# Side-chain replacements in a minibinder against 6565_t:CDS:1

A phenylalanine, three positions before a tyrosine on the same helix, was the landmark of a largely helical site on the eukaryotic protein 6565_t:CDS:1. All structures and binding effects described here were computed, and none was measured.

Target sequence: MASQHVPFDPPAFLSLLIGASLVSFELYLDLFPEYQPPPVAALREFVGPDVCRGITYFVIVVHSLETLYVVKVLRSRGESDWKNILMWVVASLCLGLFGTYKLFKKTEDKTKKVE

Starting binder, 93 residues: GEERAEAIIKIATIMATAAEKIVEMTDGDPAITFVAYPFIISMYLFSVGEILDDDDDDDDDEEDEEVLKEVLEIEFIKVYILVKFLKIIKKNN

Predicted structure:
């Protein structure tokens, strides 16, 4: 199969920034209780440590499954540039389908472009 | 144009319906409700941002709207499952 390029096509910048910030802050909230100033520690206590852990588990599992699917799709299309695959993986880990949905739209775009 | 405004209104309606269902599922639990709102707001802002950005020079808005709508439905299901999961976690404590 001839290699094809599936260039990384990012979501809107605001969506990327919000999604990445929320995931990063949630992971910080759950995983690093010893390094939290008083207002952050109070937020963690309000949400509850068990809820924080549950969100972390959910995020890791769901985004990992979506990332595996994204990698499977990229490989099936012949993408072999690991740098480009990594860009899609990072988007999938941060935003799930919101970061990677452009990979799946426009299968017809690739067909149109080929004509 | 008019087609973009219709798409934004359609998505806002879907998001409002989804948000209502998700908030009802929290049973008024303040921590779960607090966690659910950022996901709902992020889904809405993401959708609006993609519709507005995608309109610069492309006539394929209908196909983009359909894919985006499917993504939002999938994301709603994920948030729905998250809320149920968190309720189980809190009840087991």
């Amino acid at each position: 199969m001839a290699s094809q390029h599936v260039p990384f096509d990012p979501p809107a910048f605001l969506s990327l920034l919000i999604g990445a910030s929320l995931v990063s802050f949630e992971l910080y909230l759950d995983l690093f209780p010893e390094y939290q100033p008083p207002p952050v520690a109070a937020l963690r206590e309000f949400v509850g440590p068990d809820v924080c852990r549950g969100i972390t588990y959910f995020v890791i599992v769901v985004h990992s499954l979506e990332t595996l699917y994204v990698v499977k799709v990229l490989r099936s299309r012949g993408e072999s540039d690991w740098k480009n695959i990594l860009m899609w993986v990072v988007a999938s880990l941060c935003l799930g389908l919101f970061g990677t949905y452009k990979l799946f739209k426009k299968t017809e775009d690739k067909t149109k472009k080929v004509e | 144009g008019e087609e973009r405004a219709e798409a934004i209104i359609k998505i806002a309606t879907i998001m409002a319906t989804a948000a209502e269902k998700i908030v009802e599922m929290t049973d008024g639990d303040p921590a779960i409700t607090f966690v659910a709102y950022p996901f709902i707001i992020s889904m809405y802002l993401f959708s609006v941002g993609e519709i507005l950005d995608d309109d610069d020079d492309d006539d394929d808005d209908e196909e983009d709207e359909e894919v985006l709508k499917e993504v939002l439905e999938i994301e709603f299901i994920k948030v729905y499952i998250l809320v149920k999961f968190l309720k189980i976690i809190k009840k087991n404590n």

The binder's second and third helices met that aromatic pair, target Phe98 and Tyr101, and a nonpolar stretch including target Val47, Ile55 and Phe58. Each mutant was made from the best design so far, called the incumbent, and compared with it. All replacements were in the binder.

## 1. F46I/G49N

In the second helix, Phe46 lay against target Pro11, Ser15, Phe98 and Tyr101, while Gly49 grazed target Ala12. Together, F46I/G49N was predicted to favor binding and became the incumbent.

Ile46 met target Ser15, Ile18 and Phe98. Asn49 touched target Leu14 and hydrogen-bonded to Ser15, although binder Glu50 lost its salt bridge to target Lys102. A polar side chain where glycine had offered none plausibly helped, but the two replacements were not separated.

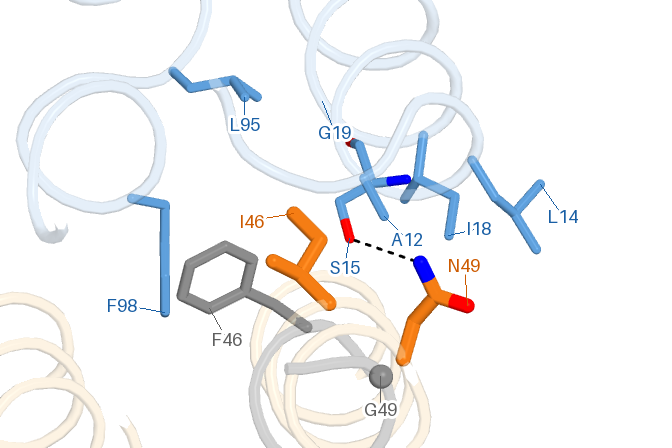
F46I/G49N near target Leu14, Ser15, Ile18 and Phe98, with old side chains gray, new ones orange and target residues blue. The close-ups each come from a single predicted structure, whose polar contacts are dashed; the text goes by what most predictions agree on, which may be fewer bonds.

## 2. I46F/E66D

Ile46, beside target Ser15, Ile18 and Phe98, reverted to phenylalanine, and binder Glu66, which skimmed target Lys106, was shortened. The mutant's modelled grip neither tightened nor loosened appreciably, so the incumbent stayed.

The ring regained target Pro11 and Tyr101 but left Ile18, and Asp66 made no lasting contact. Unless the replacements offset each other, position 46 accepted either hydrophobic shape.

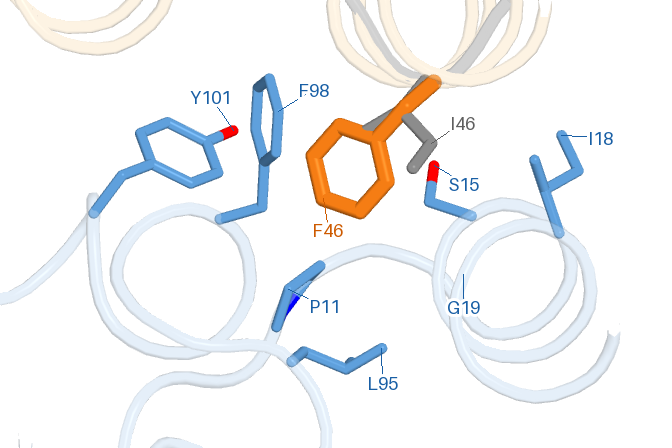
I46F beside target Pro11, Ser15, Ile18, Phe98 and Tyr101.

## 3. E62F/E63R

In the third helix, Glu62 had no regular partner and Glu63 touched target Lys106. Introducing E62F/E63R lowered the predicted affinity, and the pair was discarded.

Phe62 reached target Tyr101, but Arg63 made no stable contact, and binder Asn49 lost its hydrogen bond to target Ser15. Trading two acids for a ring and a positive charge probably suited this lysine-rich end of the target poorly.

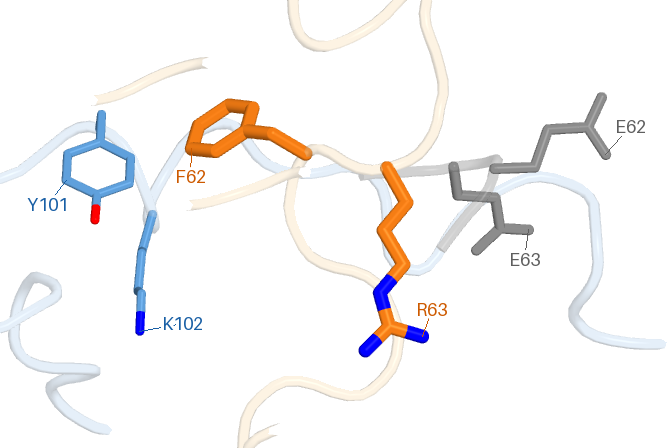
E62F/E63R near target Tyr101 and Lys102, with the old binder laid onto the new pose.

## 4. K10E/L86P

Lys10, in the first helix, had no steady target contact, whereas Leu86, in the third, rested on target Val51, Gly54 and Ile55. Predicted affinity after K10E/L86P stood far below the incumbent's.

No reliable bound arrangement emerged. Proline lacks the backbone hydrogen that a helix needs and would also remove leucine's nonpolar reach, making it the likelier cause, though K10E was not tested alone.

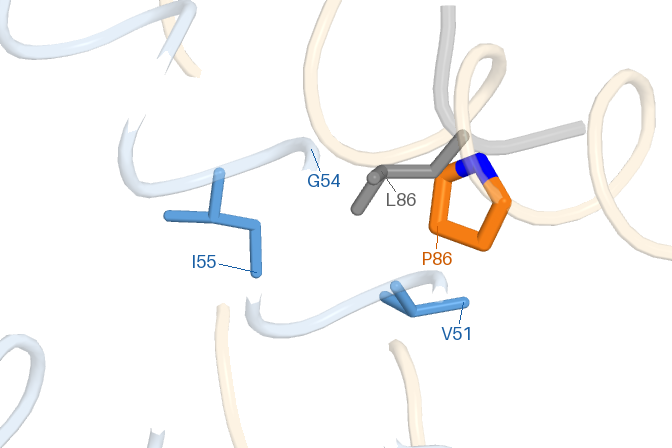
L86P near target Val51, Gly54 and Ile55.

## 5. L72S/F85M

Leu72 brushed target Phe98, and Phe85, farther along the third helix, covered target Gly54 and Phe58. In the model, L72S/F85M disfavored binding and was dropped.

Met85 kept those partners, but Ser72 lost touch and the binder shifted, taking its Met43 off target Phe98. A smaller polar residue and a flexible chain may have supported the nonpolar interface less well than leucine and a rigid ring.

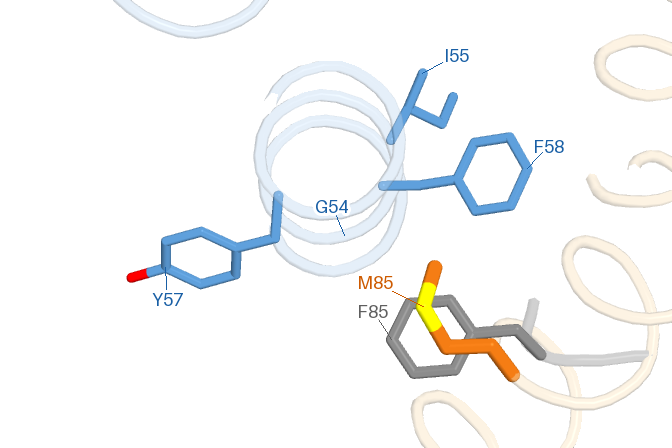
F85M beside target Gly54, Ile55, Tyr57 and Phe58.

## 6. S47A/D53N

In the second helix, Ser47 only just reached target Phe98 and Asp53 touched target Ala12. The computed grip of S47A/D53N tightened, making it the incumbent.

The contacts remained much the same and did not explain the gain. Alanine's preference for helices, or the removal of a charge beside a nonpolar residue, could have contributed.

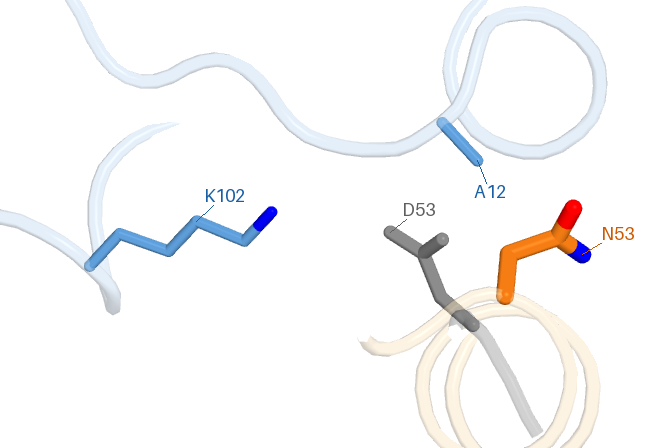
D53N near target Ala12 and Lys102.

## 7. V67I

Val67, in the third helix, leaned on target Tyr101. Introducing V67I raised the predicted affinity, and the replacement was carried forward.

Ile67 kept the tyrosine and also reached target Lys105. With only one change, the gain belonged to this position; the extra carbon probably filled space between the ring and the lysine's hydrocarbon stem.

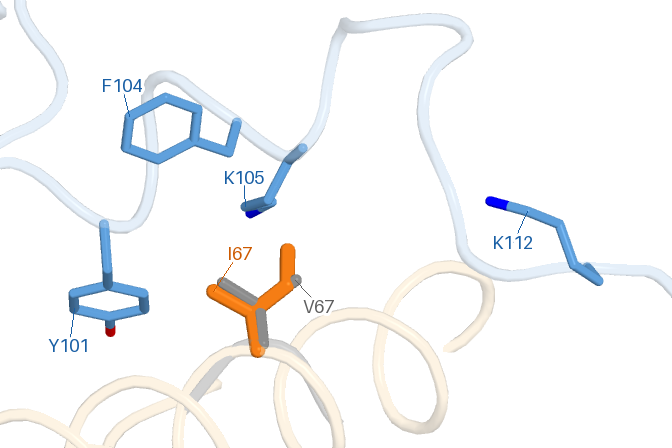
V67I near target Tyr101, Phe104 and Lys105.

## 8. N49G/N53D

Asn49 touched target Leu14 and hydrogen-bonded to Ser15, while Asn53 sat against target Ala12; both reverted to their starting identities. Computed affinity fell far below the incumbent's, and the asparagines were retained.

Gly49 merely grazed target Ala12, having lost both interactions, while Asp53 still touched that alanine. The result suggested that this edge preferred neutral amides, without showing how much each contributed.

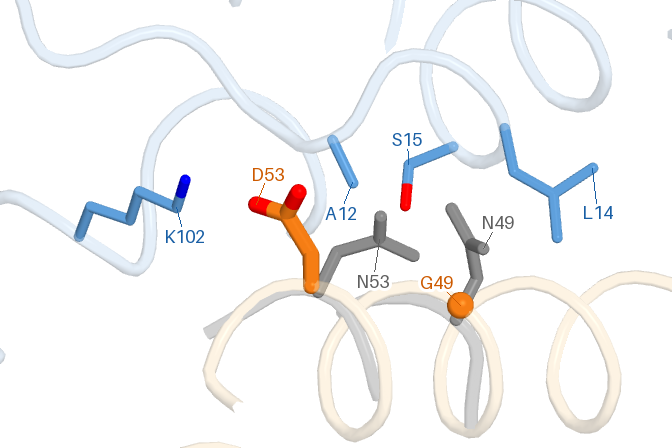
N49G/N53D near target Ala12, Leu14, Ser15 and Lys102.

## 9. E63L/V71I

In the third helix, Glu63 now lay along target Lys105, and Val71 met target Leu97 and Phe98. E63L/V71I was predicted to disfavor binding strongly and was rejected.

Leu63 touched target Tyr101 and Lys105, but Ile71 no longer reached Phe98, and the hydrogen bond from binder Asn49 to target Ser15 disappeared. Losing an acid near lysine or crowding the valine's place could each have been responsible.

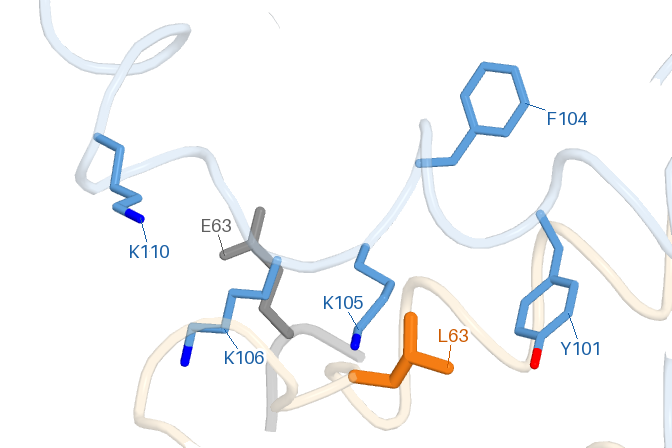
E63L near target Tyr101, Phe104, Lys105 and Lys106.

## 10. A31F/V71F

Ala31, in the second helix, faced target Val47, and Val71 adjoined target Leu97 and Phe98. The modelled grip of A31F/V71F loosened greatly, leaving the incumbent in place.

The mutant could not be positioned on the target with confidence. One or both rings may have been too large for the space. Both enlargements at position 71 fared badly, though each had a companion replacement.

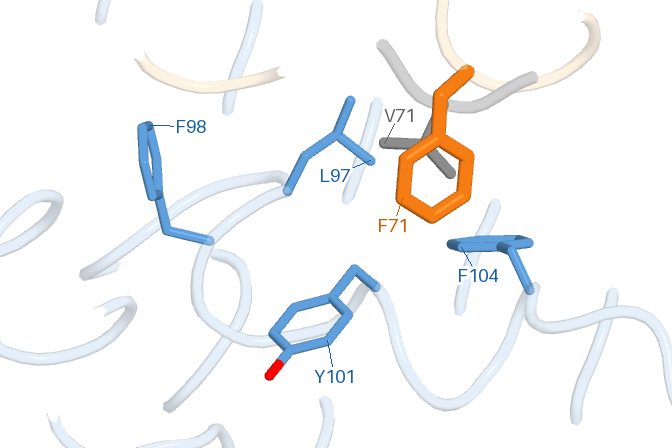
V71F near target Leu97, Phe98, Tyr101 and Phe104.

## 11. F34Y/L72F

Phe34, in the second helix, nestled against target Leu43 and Phe46, while Leu72 touched target Phe98. Introducing F34Y/L72F sharply lowered the predicted affinity, so neither was kept.

Tyr34 retained target Phe46 but lost Leu43. Phe72 still met target Phe98, while binder Phe85 came off target Phe58. A hydroxyl in nonpolar surroundings, or extra bulk at position 72, may have disturbed the fit.

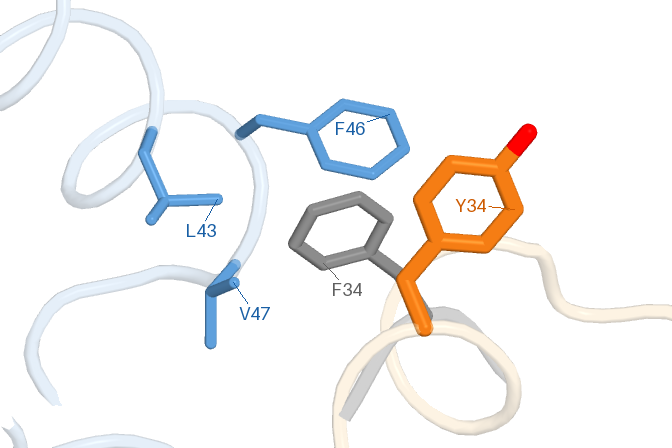
F34Y beside target Leu43, Phe46 and Val47.

## 12. N53L

Asn53, against target Ala12, was exchanged for a nonpolar residue of similar size. Predicted affinity after N53L stood below the incumbent's, and asparagine stayed.

Leu53 touched target Leu14 instead, and binder Asn49 lost its hydrogen bond to target Ser15. Although binder Asp54 gained a salt bridge to target Lys102, the leucine apparently unsettled a more useful polar arrangement.

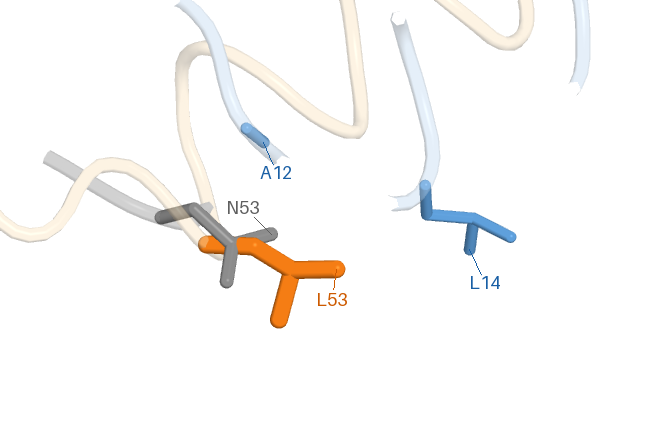
N53L near target Ala12 and Leu14.

## 13. I89N/N93R

Near the binder's C-terminus, Ile89 rested on target Asp50 and Asn93 hydrogen-bonded to it. The calculation indicated that I89N/N93R disfavored binding, and it was set aside.

Arg93 formed a salt bridge with target Asp50, but Asn89 only skimmed Asp50 and Gly54. Binder Phe85 and Lys90 also lost target Phe58 and Val51, respectively. An exposed charge pair perhaps could not repay the weakened packing.

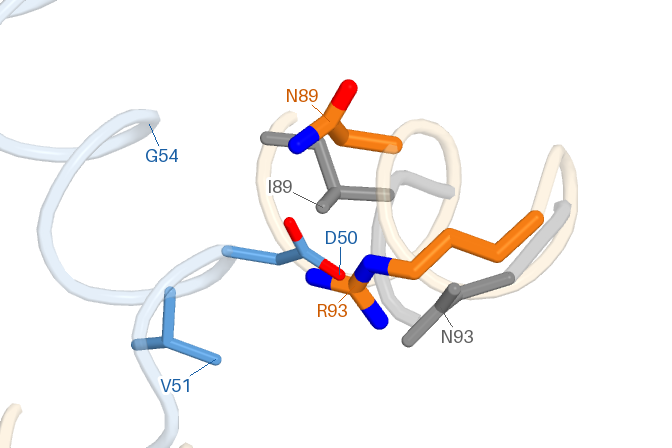
I89N/N93R near target Asp50, Val51 and Gly54.

## 14. M43K/D64E

Met43, in the second helix, touched target Phe98, and Asp64, in the third, formed a salt bridge with target Lys105. The predicted grip of M43K/D64E tightened, and it became the incumbent.

Lys43 still met target Phe98, presumably through its long hydrocarbon stem. Glu64 touched target Lys105, without a salt bridge in this model. The contacts offered no clear reason for the gain.

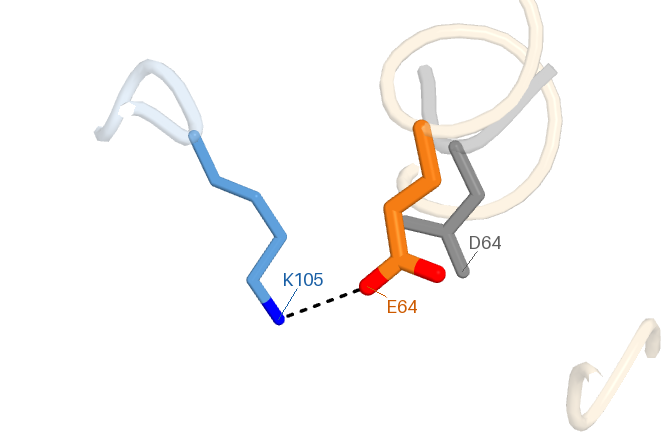
D64E beside target Lys105.

## 15. L68H/N93D

Leu68, in the third helix, spanned target Phe98 and Tyr101, while Asn93 hydrogen-bonded to target Asp50. Introducing L68H/N93D greatly reduced the computed affinity, and both were discarded.

His68 kept the tyrosine but lost the phenylalanine, and Asp93 put a negative charge beside target Asp50 in place of the hydrogen bond. Poorer nonpolar coverage and charge repulsion were both plausible costs.

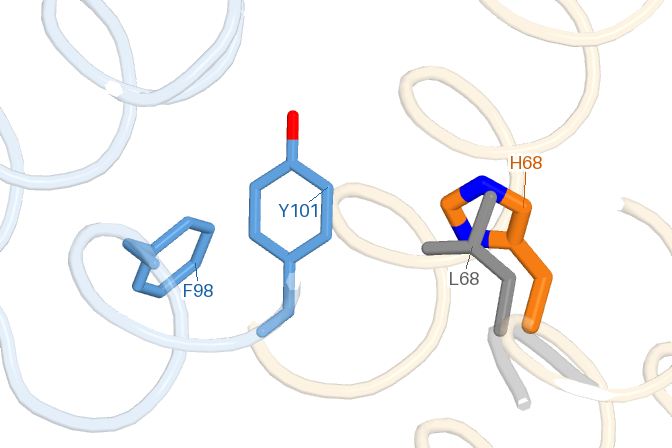
L68H beside target Phe98 and Tyr101.

## 16. K43W/E64D

Lys43 lay against target Phe98, and Glu64 against target Lys105. Predicted affinity after K43W/E64D stood far below that of the incumbent, which remained.

Trp43 reached target Leu97, Phe98 and Tyr101, but the binder shifted. Asp64 lost contact, and binder Val35, Phe39 and Ile46 left target Val47, Ile55 and Ile18, respectively. Since earlier incumbents had accommodated Asp64, the bulky indole was the likelier cause, gaining local contact at the expense of the wider fit.

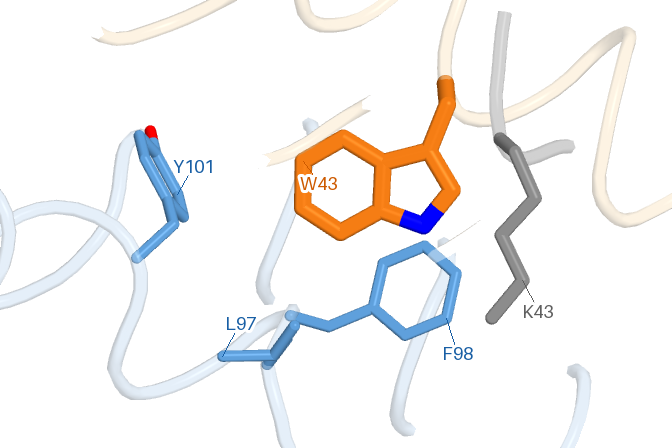
K43W near target Leu97, Phe98 and Tyr101.

## 17. D59P

Asp59, in the loop before the third helix, had no persistent target contact. D59P had an essentially neutral predicted influence on binding and was not adopted.

Pro59 likewise found no partner. A loop outside the interface could presumably absorb proline's backbone restriction.

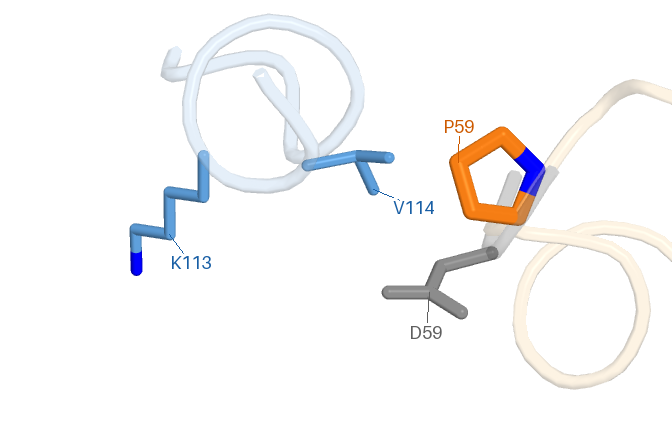
D59P with target Lys113 and Val114.

## 18. E2P/T13E

Glu2 and Thr13, both in the first helix, had no steady contact with the target. The modelled grip of E2P/T13E tightened, and it became the incumbent.

Neither new residue engaged the target, although binder Asp60 now touched target Lys105. Proline is often tolerated at the start of a helix, and an indirect effect on the fold was possible, but the contacts left the gain largely unexplained.

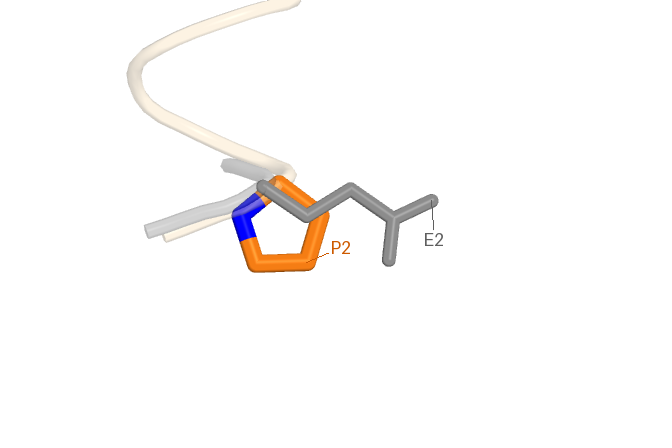
E2P, with no target residue close enough to be drawn.

## What the predictions favored

The best design was the E2P/T13E mutant, carrying E2P/T13E/M43K/F46I/S47A/G49N/D53N/D64E/V67I in all. It was predicted to bind far better than the starting design, with a confidently modelled interface.

Final binder: GPERAEAIIKIAEIMATAAEKIVEMTDGDPAITFVAYPFIISKYLIAVNEILNDDDDDDDDEEEEEILKEVLEIEFIKVYILVKFLKIIKKNN

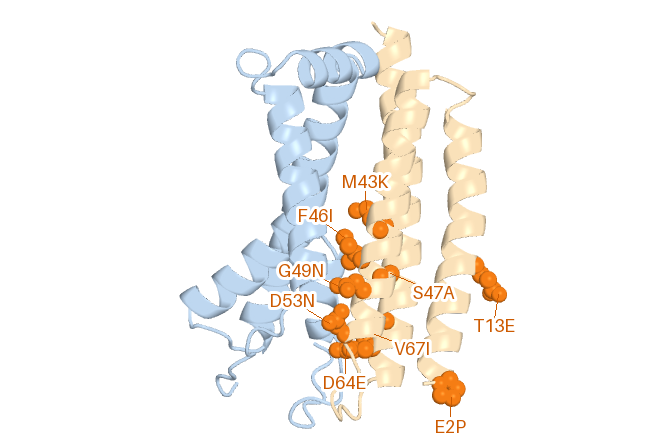
The final complex, with the target pale blue, the binder pale orange and side chains that differ from the start as orange spheres.

Around target Leu97, Phe98 and Tyr101, the predictions favored moderately sized aliphatic side chains: binder Ile67, Leu68, Val71 and Leu72. Position 43 accepted a slender methionine or lysine, and position 46 apparently either isoleucine or phenylalanine. The target's nonpolar stretch from Leu43 to Phe58 was best served by retaining binder Ala31, Phe34, Phe85, Leu86 and Ile89.

At the edges, the models preferred neutral amides at binder positions 49 and 53, near target Ala12 and Ser15, and at 93, beside target Asp50. Acids at binder positions 63 and 64 suited target Lys105 and Lys106. Binder Glu50, hydrogen-bonded to target Tyr101, and Lys78, paired with target Glu66, were present throughout but never varied.

Most replacements came in pairs, so individual preferences remained inferences. Taken together, the predictions argued against new large rings at positions 31, 43, 71 and 72, polar substitutes in the nonpolar contacts at 34, 68, 72 and 89, leucine at 53, proline within the third helix, and an acid facing target Asp50.